# Redesigning a nanobody against UPF0250 protein AQUSIP_18180

The target is the bacterial UPF0250 protein AQUSIP_18180: MTDKTIPPEESLLKFPCDFTLKVFGLSTDEFESAVLTIVHKHAPNLSGRAIQSRASQNGKYLALTITVHVESREQLDNIYRDLSSSPHVIMAL

The starting binder is a nanobody: EVQLLESGGGLVQPGGSLRLSCAASGFTFSDYNMYWVRQAPGKGPEWVSTIKADGGYTYYADSVKGRFTISRDNSKNTLYLQMNSLRAEDTAVYYCAKMEGYAGGLSIDYRGQGTLVTVSS

The site centres on a target helix carrying L76, D77, Y80 and S84, the loop after it, and a strand running from I90 to L93. Initially, the nanobody's CDR1 and CDR2 loops meet the helix end, loop and strand, while CDR3 lies against the helix and target L13, F19 and L93. The framework touches target F24, Y61, I90 and M91.

All structures and binding outcomes here are computer predictions, not measurements. Numbering is sequential along each chain, without an antibody scheme. Replacements are always made in the best binder so far, the incumbent.

## Mutant 1

Problem: Does N33F with D109L weaken or strengthen association with the target?

Solution: It is predicted to weaken it. Binder N33, in CDR1, hydrogen-bonds to target S84, which a phenylalanine side chain cannot do. Binder D109, in CDR3, has no stable partner. The mutant cannot be placed reliably, and this comparison does not separate the replacements.

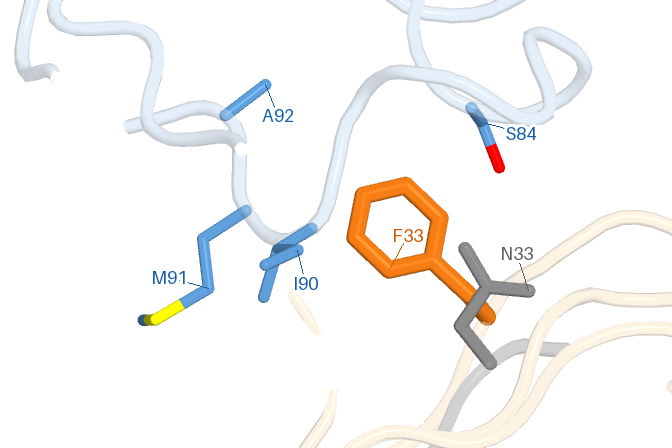
N33F near target S84, I90 and M91, with the old side chain gray, the new one orange and target residues blue. Only one of the repeated predictions is pictured each time, with dashes for its possible hydrogen bonds; the discussion ignores those that don't recur across predictions.

## Mutant 2

Problem: How does N33R with Y57F and Y102V compare with the incumbent?

Solution: It probably underperforms by a wide margin. Binder Y102, in CDR3, nestles against target L13, F19, L76 and Y80 and hydrogen-bonds to D77. Valine lacks both its reach and its hydroxyl. The other replacements may disturb contacts with target S84 and P87, but no dependable structure emerges.

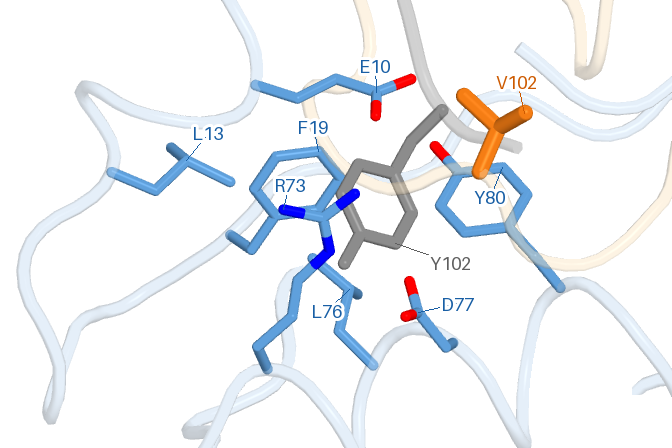
Y102V among target F19, L76, D77 and Y80.

## Mutant 3

Problem: What's the likely effect of Y35F with Y57E?

Solution: Likely a loss in binding. Binder Y35 rests on target M91, and binder Y57 on target P87. The new arrangement is uncertain. Trading a ring against proline for a charge could be costly, as could removing the hydroxyl at 35.

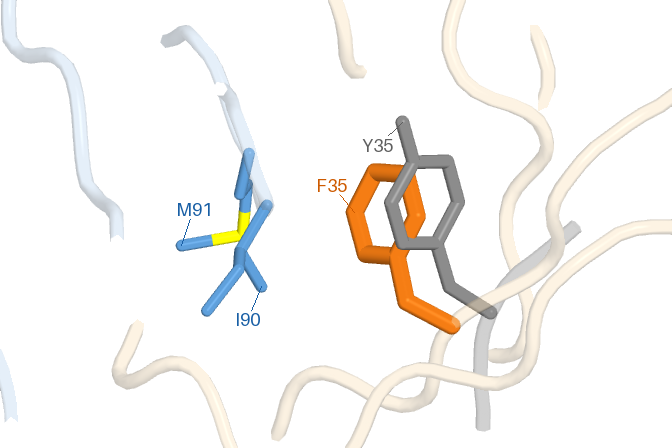
Y35F beside target I90 and M91.

## Mutant 4

Problem: Do K52H, A103S and G105Y make a stronger binder or a weaker one?

Solution: A weaker one is predicted, with no clear docking position. Binder K52, in CDR2, hydrogen-bonds to the target backbone at S84, S86 and V89, and histidine may be too short to substitute. The replaced CDR3 residues make little contact, though added bulk there could also matter.

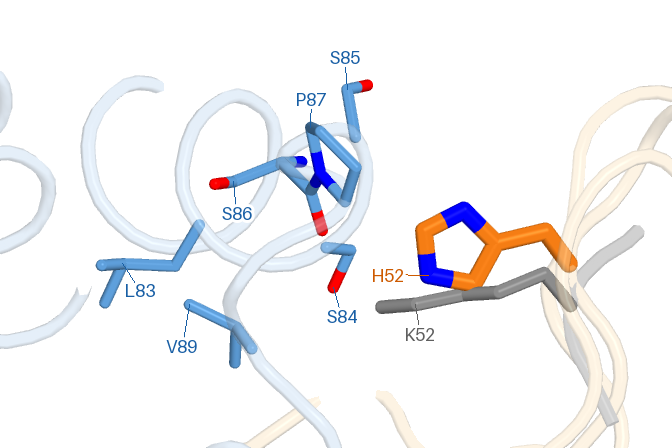
K52H near target S84, S86 and V89.

## Mutant 5

Problem: Do K52G, Y59W and G105V weaken or strengthen the association?

Solution: They weaken it in the model, leaving the geometry unresolved. Glycine removes the bonding amine of binder K52. Tryptophan may not fit where binder Y59 bonds to the target's P87 backbone and leans on I90, and valine may restrict CDR3.

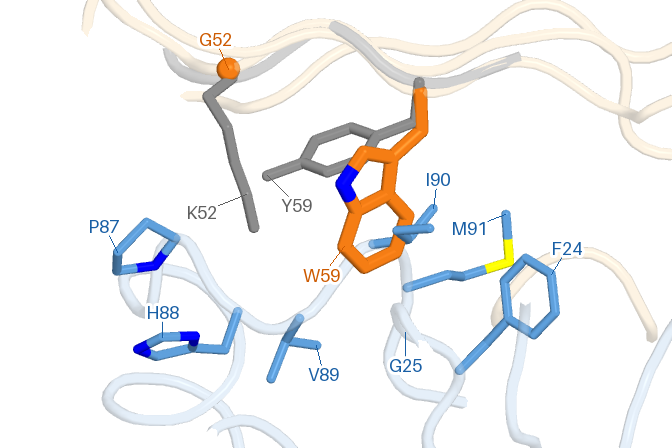
Y59W and K52G, overlaid on the earlier pose, near target P87, V89 and I90.

## Mutant 6

Problem: How does N33T with K52L fare against the incumbent?

Solution: It probably underperforms. Both original residues hydrogen-bond to the end of the target helix at S84. Leucine offers hydrocarbon without lysine's amine, a plausible cost, although the new contacts cannot be trusted.

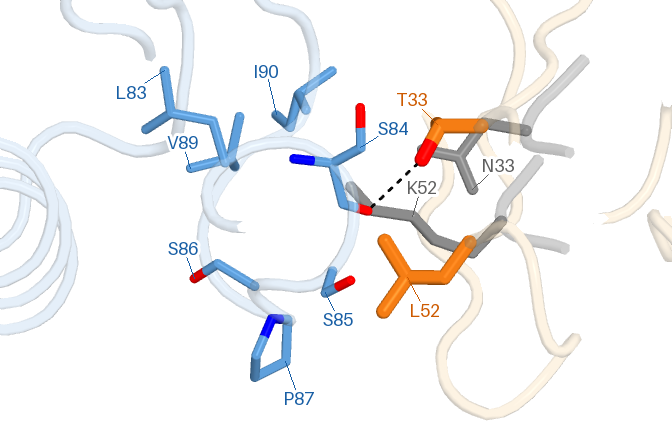
K52L and N33T near target S84, S86 and V89.

## Mutant 7

Problem: What should we expect from N33T with M99Q?

Solution: Likely weaker binding, without a settled complex. Binder M99, in CDR3, sits against target L93, a greasy partner that may suit glutamine less well. Threonine at 33 may also miss the bonds to target S84.

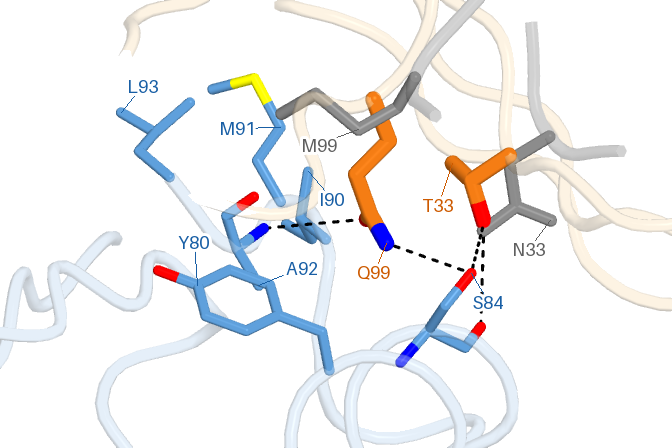
M99Q and N33T near target Y80, S84 and L93.

## Mutant 8

Problem: Is a binder with Y35T, Y57Q and Y110L stronger or weaker than the incumbent?

Solution: Weaker, by prediction. The binder gives up the rings that cover target M91 and P87, while its Y110 has no lasting contact to lose. Reduced packing is a reasonable guess, but the mutant's placement is unclear.

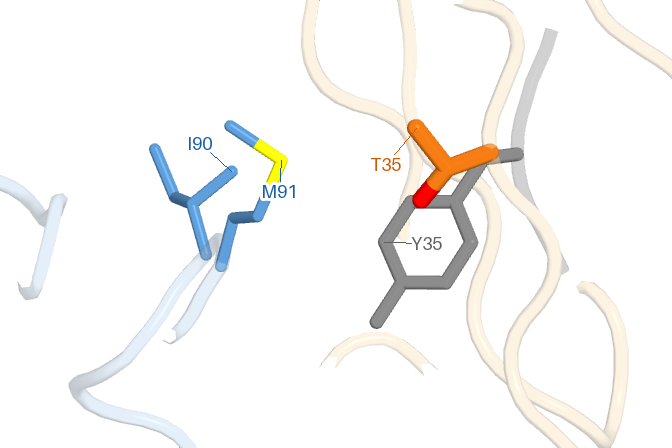
Y35T beside target I90 and M91.

## Mutant 9

Problem: Does K52T weaken or strengthen the association?

Solution: It weakens the predicted association, and no convincing binding mode remains. This replacement isolates binder K52. Its long, positively charged side chain apparently suits the backbone carbonyls of target S84, S86 and V89, which threonine is unlikely to reach.

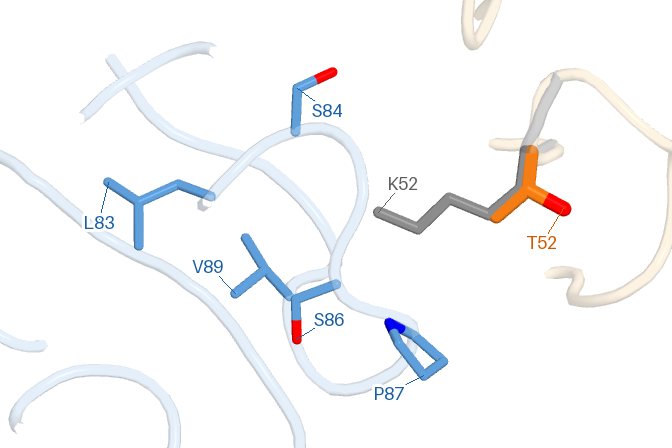
K52T, overlaid on the earlier pose, near target S84, S86 and V89.

## Mutant 10

Problem: How does D109L alone compare with the incumbent?

Solution: It probably outperforms it, and becomes the incumbent. Where aspartate has no stable contact, leucine meets target L93, plausibly extending the hydrophobic interface. The binder shifts, bringing its M99 against target Y80, while its N33 loses the bond to target S84's side chain. In hindsight, N33F looks like the liability in mutant 1.

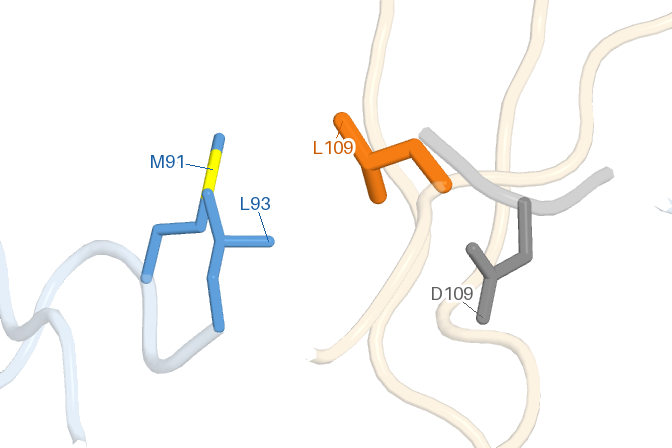
D109L near target M91 and L93, with the old binder overlaid on the new pose.

## Mutant 11

Problem: What's the likely effect of S107A with I108S?

Solution: Likely a gain in binding, so both carry forward. Alanine keeps serine's contacts with target Y80 and L93 and may suit those nonpolar surfaces better. Binder position 108 stays peripheral. Binder Y102 adds packing and a backbone bond to target D77, and binder A103 forms a backbone bond with target L12. Either replacement could be helping CDR3 settle.

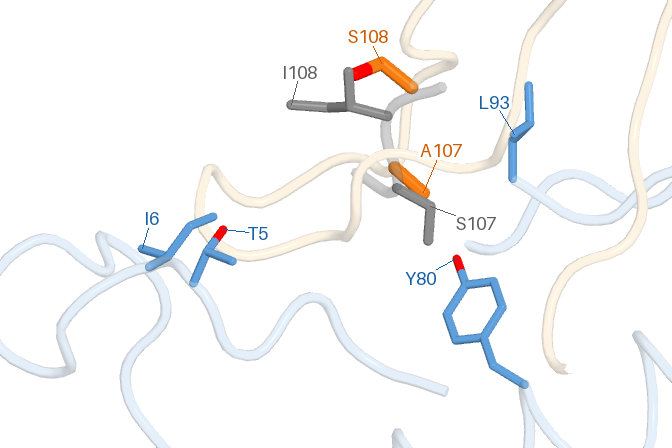
S107A and I108S near target I6, Y80 and L93.

## Mutant 12

Problem: Do Y32R, Y102L and G105Q give a stronger binder or a weaker one?

Solution: A much weaker one is predicted. Leucine at 102 still touches target L76 and Y80 but loses F19, R73 and the hydrogen bonds to D77. Bonds to the target backbone at I90 and L12 also disappear. Binder positions 32 and 105 engage little before or after, making Y102L the leading suspect, though unproven.

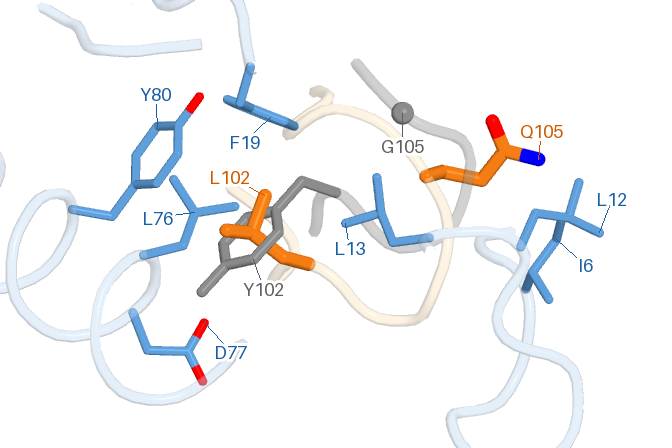
Y102L and G105Q near target F19, L76, D77 and Y80.

## Mutant 13

Problem: Does T50V with K52Y weaken or strengthen the association?

Solution: It sharply weakens the computed association. Binder T50, in CDR2, touches target I90 and bonds to its backbone, and valine copies its shape without the hydroxyl. Losing K52's amine as well may leave CDR2 unanchored, though there is no reliable structure to check.

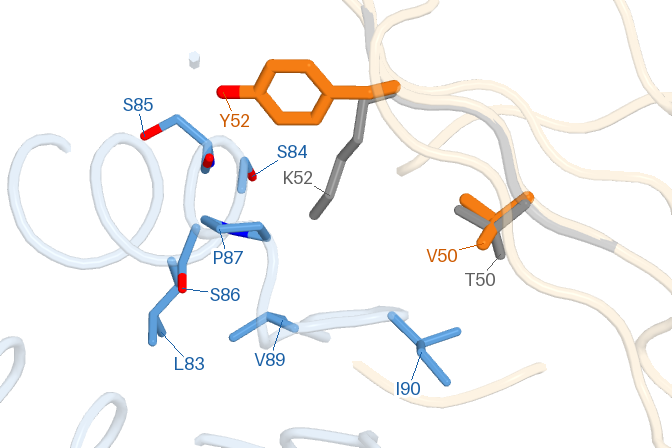
K52Y and T50V, overlaid on the earlier pose, near target S84, V89 and I90.

## Mutant 14

Problem: How does N33H with Y102H and A107Y measure up to the incumbent?

Solution: It probably falls far short, and its orientation is undetermined. The histidines may fail to reproduce the bonds to target S84 and D77. Tyrosine at 107 may crowd target Y80 and L93, which alanine already touches.

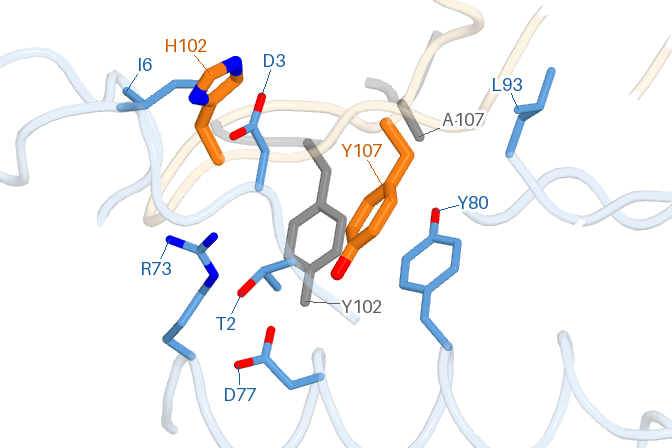
Y102H and A107Y, overlaid on the earlier pose, near target D77, Y80 and L93.

## Mutant 15

Problem: What is T50I with G104L likely to do?

Solution: Likely cause a large loss in binding. Isoleucine has no hydroxyl for the backbone of target I90. Binder G104 only grazes target L12, but its flexibility may matter to CDR3. Without a trustworthy complex, both explanations stay open.

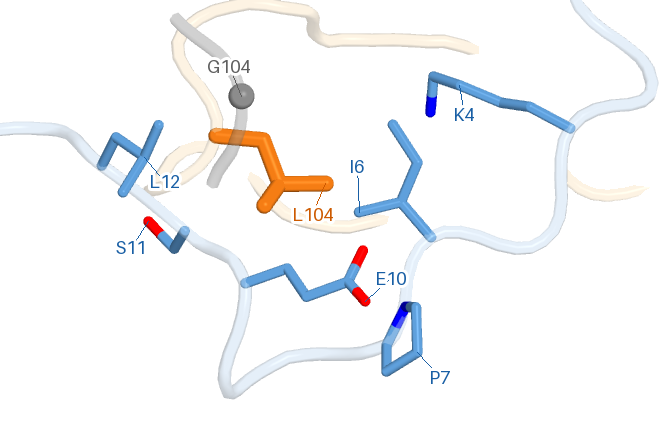
G104L near target I6, E10 and L12.

## Mutant 16

Problem: Which describes M99L with A107G: a stronger binder or a weaker one?

Solution: A weaker one, in the model. Leucine retains methionine's contact with target Y80, but glycine lets go of target Y80 and L93. The binder moves and loses bonds to the target backbone at D77 and L12. Alanine's methyl may be useful packing, though M99L could share the blame.

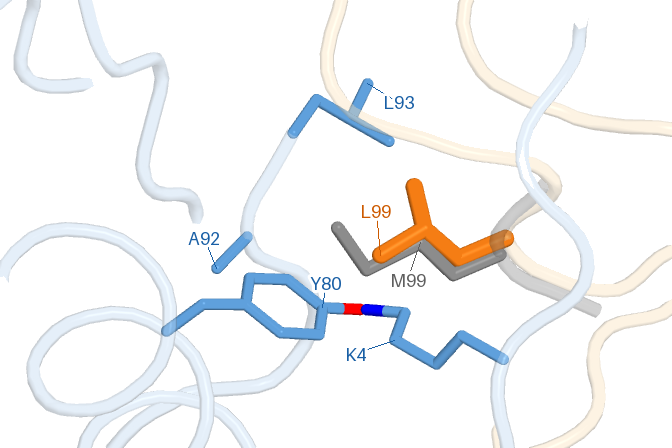
M99L near target Y80 and L93.

## Mutant 17

Problem: Does Y35I weaken or strengthen the association?

Solution: It is expected to weaken it. Isoleucine still meets target M91, but the binder repositions. Its M99 moves from target Y80 to M91, its T50 loses the bond to target I90, and its Y102 trades target R73 for E9. Tyrosine's shape seems to keep its neighbours aligned.

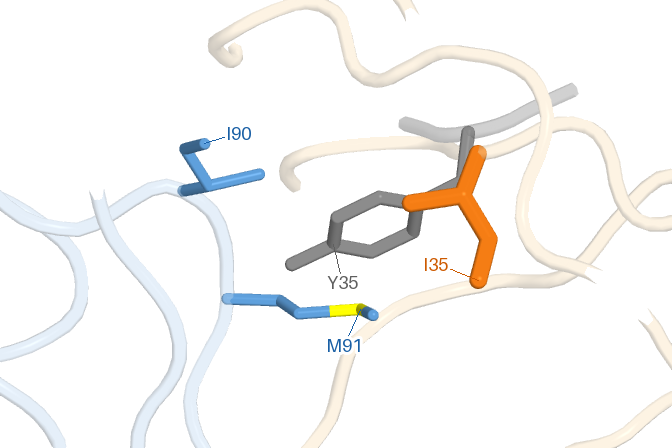
Y35I beside target I90 and M91.

## Mutant 18

Problem: How does D31S with G105N and L106S compare with the incumbent?

Solution: It probably outperforms it, and all three are kept. Binder G105 merely brushes target L13 and F19, whereas N105 forms a backbone-to-backbone hydrogen bond with target T20. Binder A103 loses its bond to target L12, and binder positions 31 and 106 still make little or no contact. A better loop conformation may explain the gain, but no replacement is isolated.

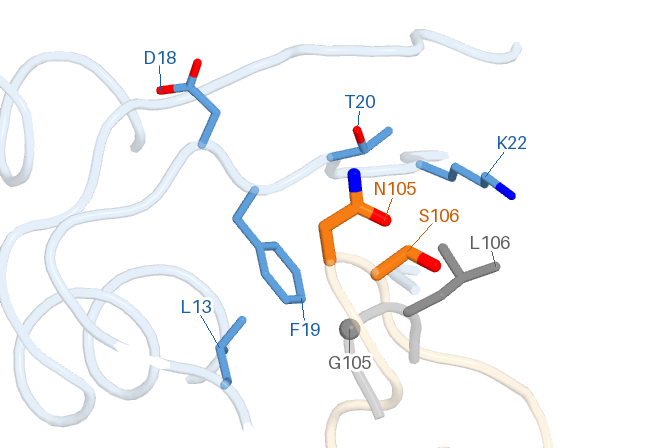
G105N and L106S near target L13, F19 and T20.

## What this target wants

The best design carries D31S, G105N, L106S, S107A, I108S and D109L, and is predicted to bind far better than the start: EVQLLESGGGLVQPGGSLRLSCAASGFTFSSYNMYWVRQAPGKGPEWVSTIKADGGYTYYADSVKGRFTISRDNSKNTLYLQMNSLRAEDTAVYYCAKMEGYAGNSASLYRGQGTLVTVSS

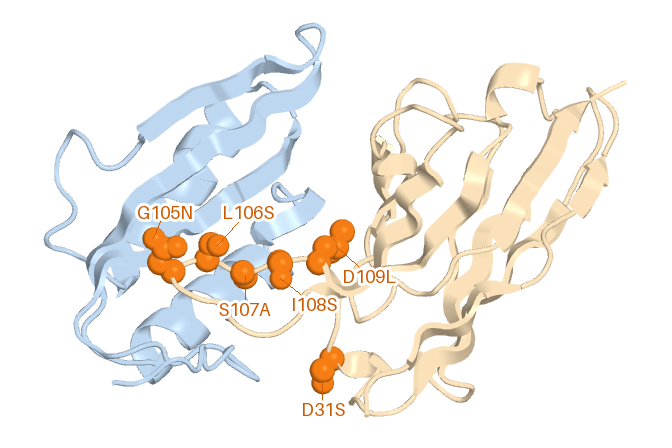
The final complex, with the target pale blue, the binder pale orange and changed side chains as orange spheres.

The predictions favor polar groups that reach the target's backbone. The clearest case is binder K52, at target S84, S86 and V89. Binder N33, T50 and Y59 bond nearby, and the CDR3 backbone at 105 pairs with target T20. In the framework, W47 covers target F24, Y61 and I90, and D62 forms a salt bridge with target K60, though neither is tested.

They also favor tyrosine at binder 102 against the helix and at 35 against target M91. Around target L93, they prefer nonpolar side chains: leucine at binder 109 and, less certainly, methionine at 99 and a small alanine at 107.

To preserve predicted binding, avoid shortening K52 or swapping Y35 for isoleucine. Be wary of replacing Y102 or removing T50's hydroxyl too: every such mutant fares far worse, although each carries other replacements.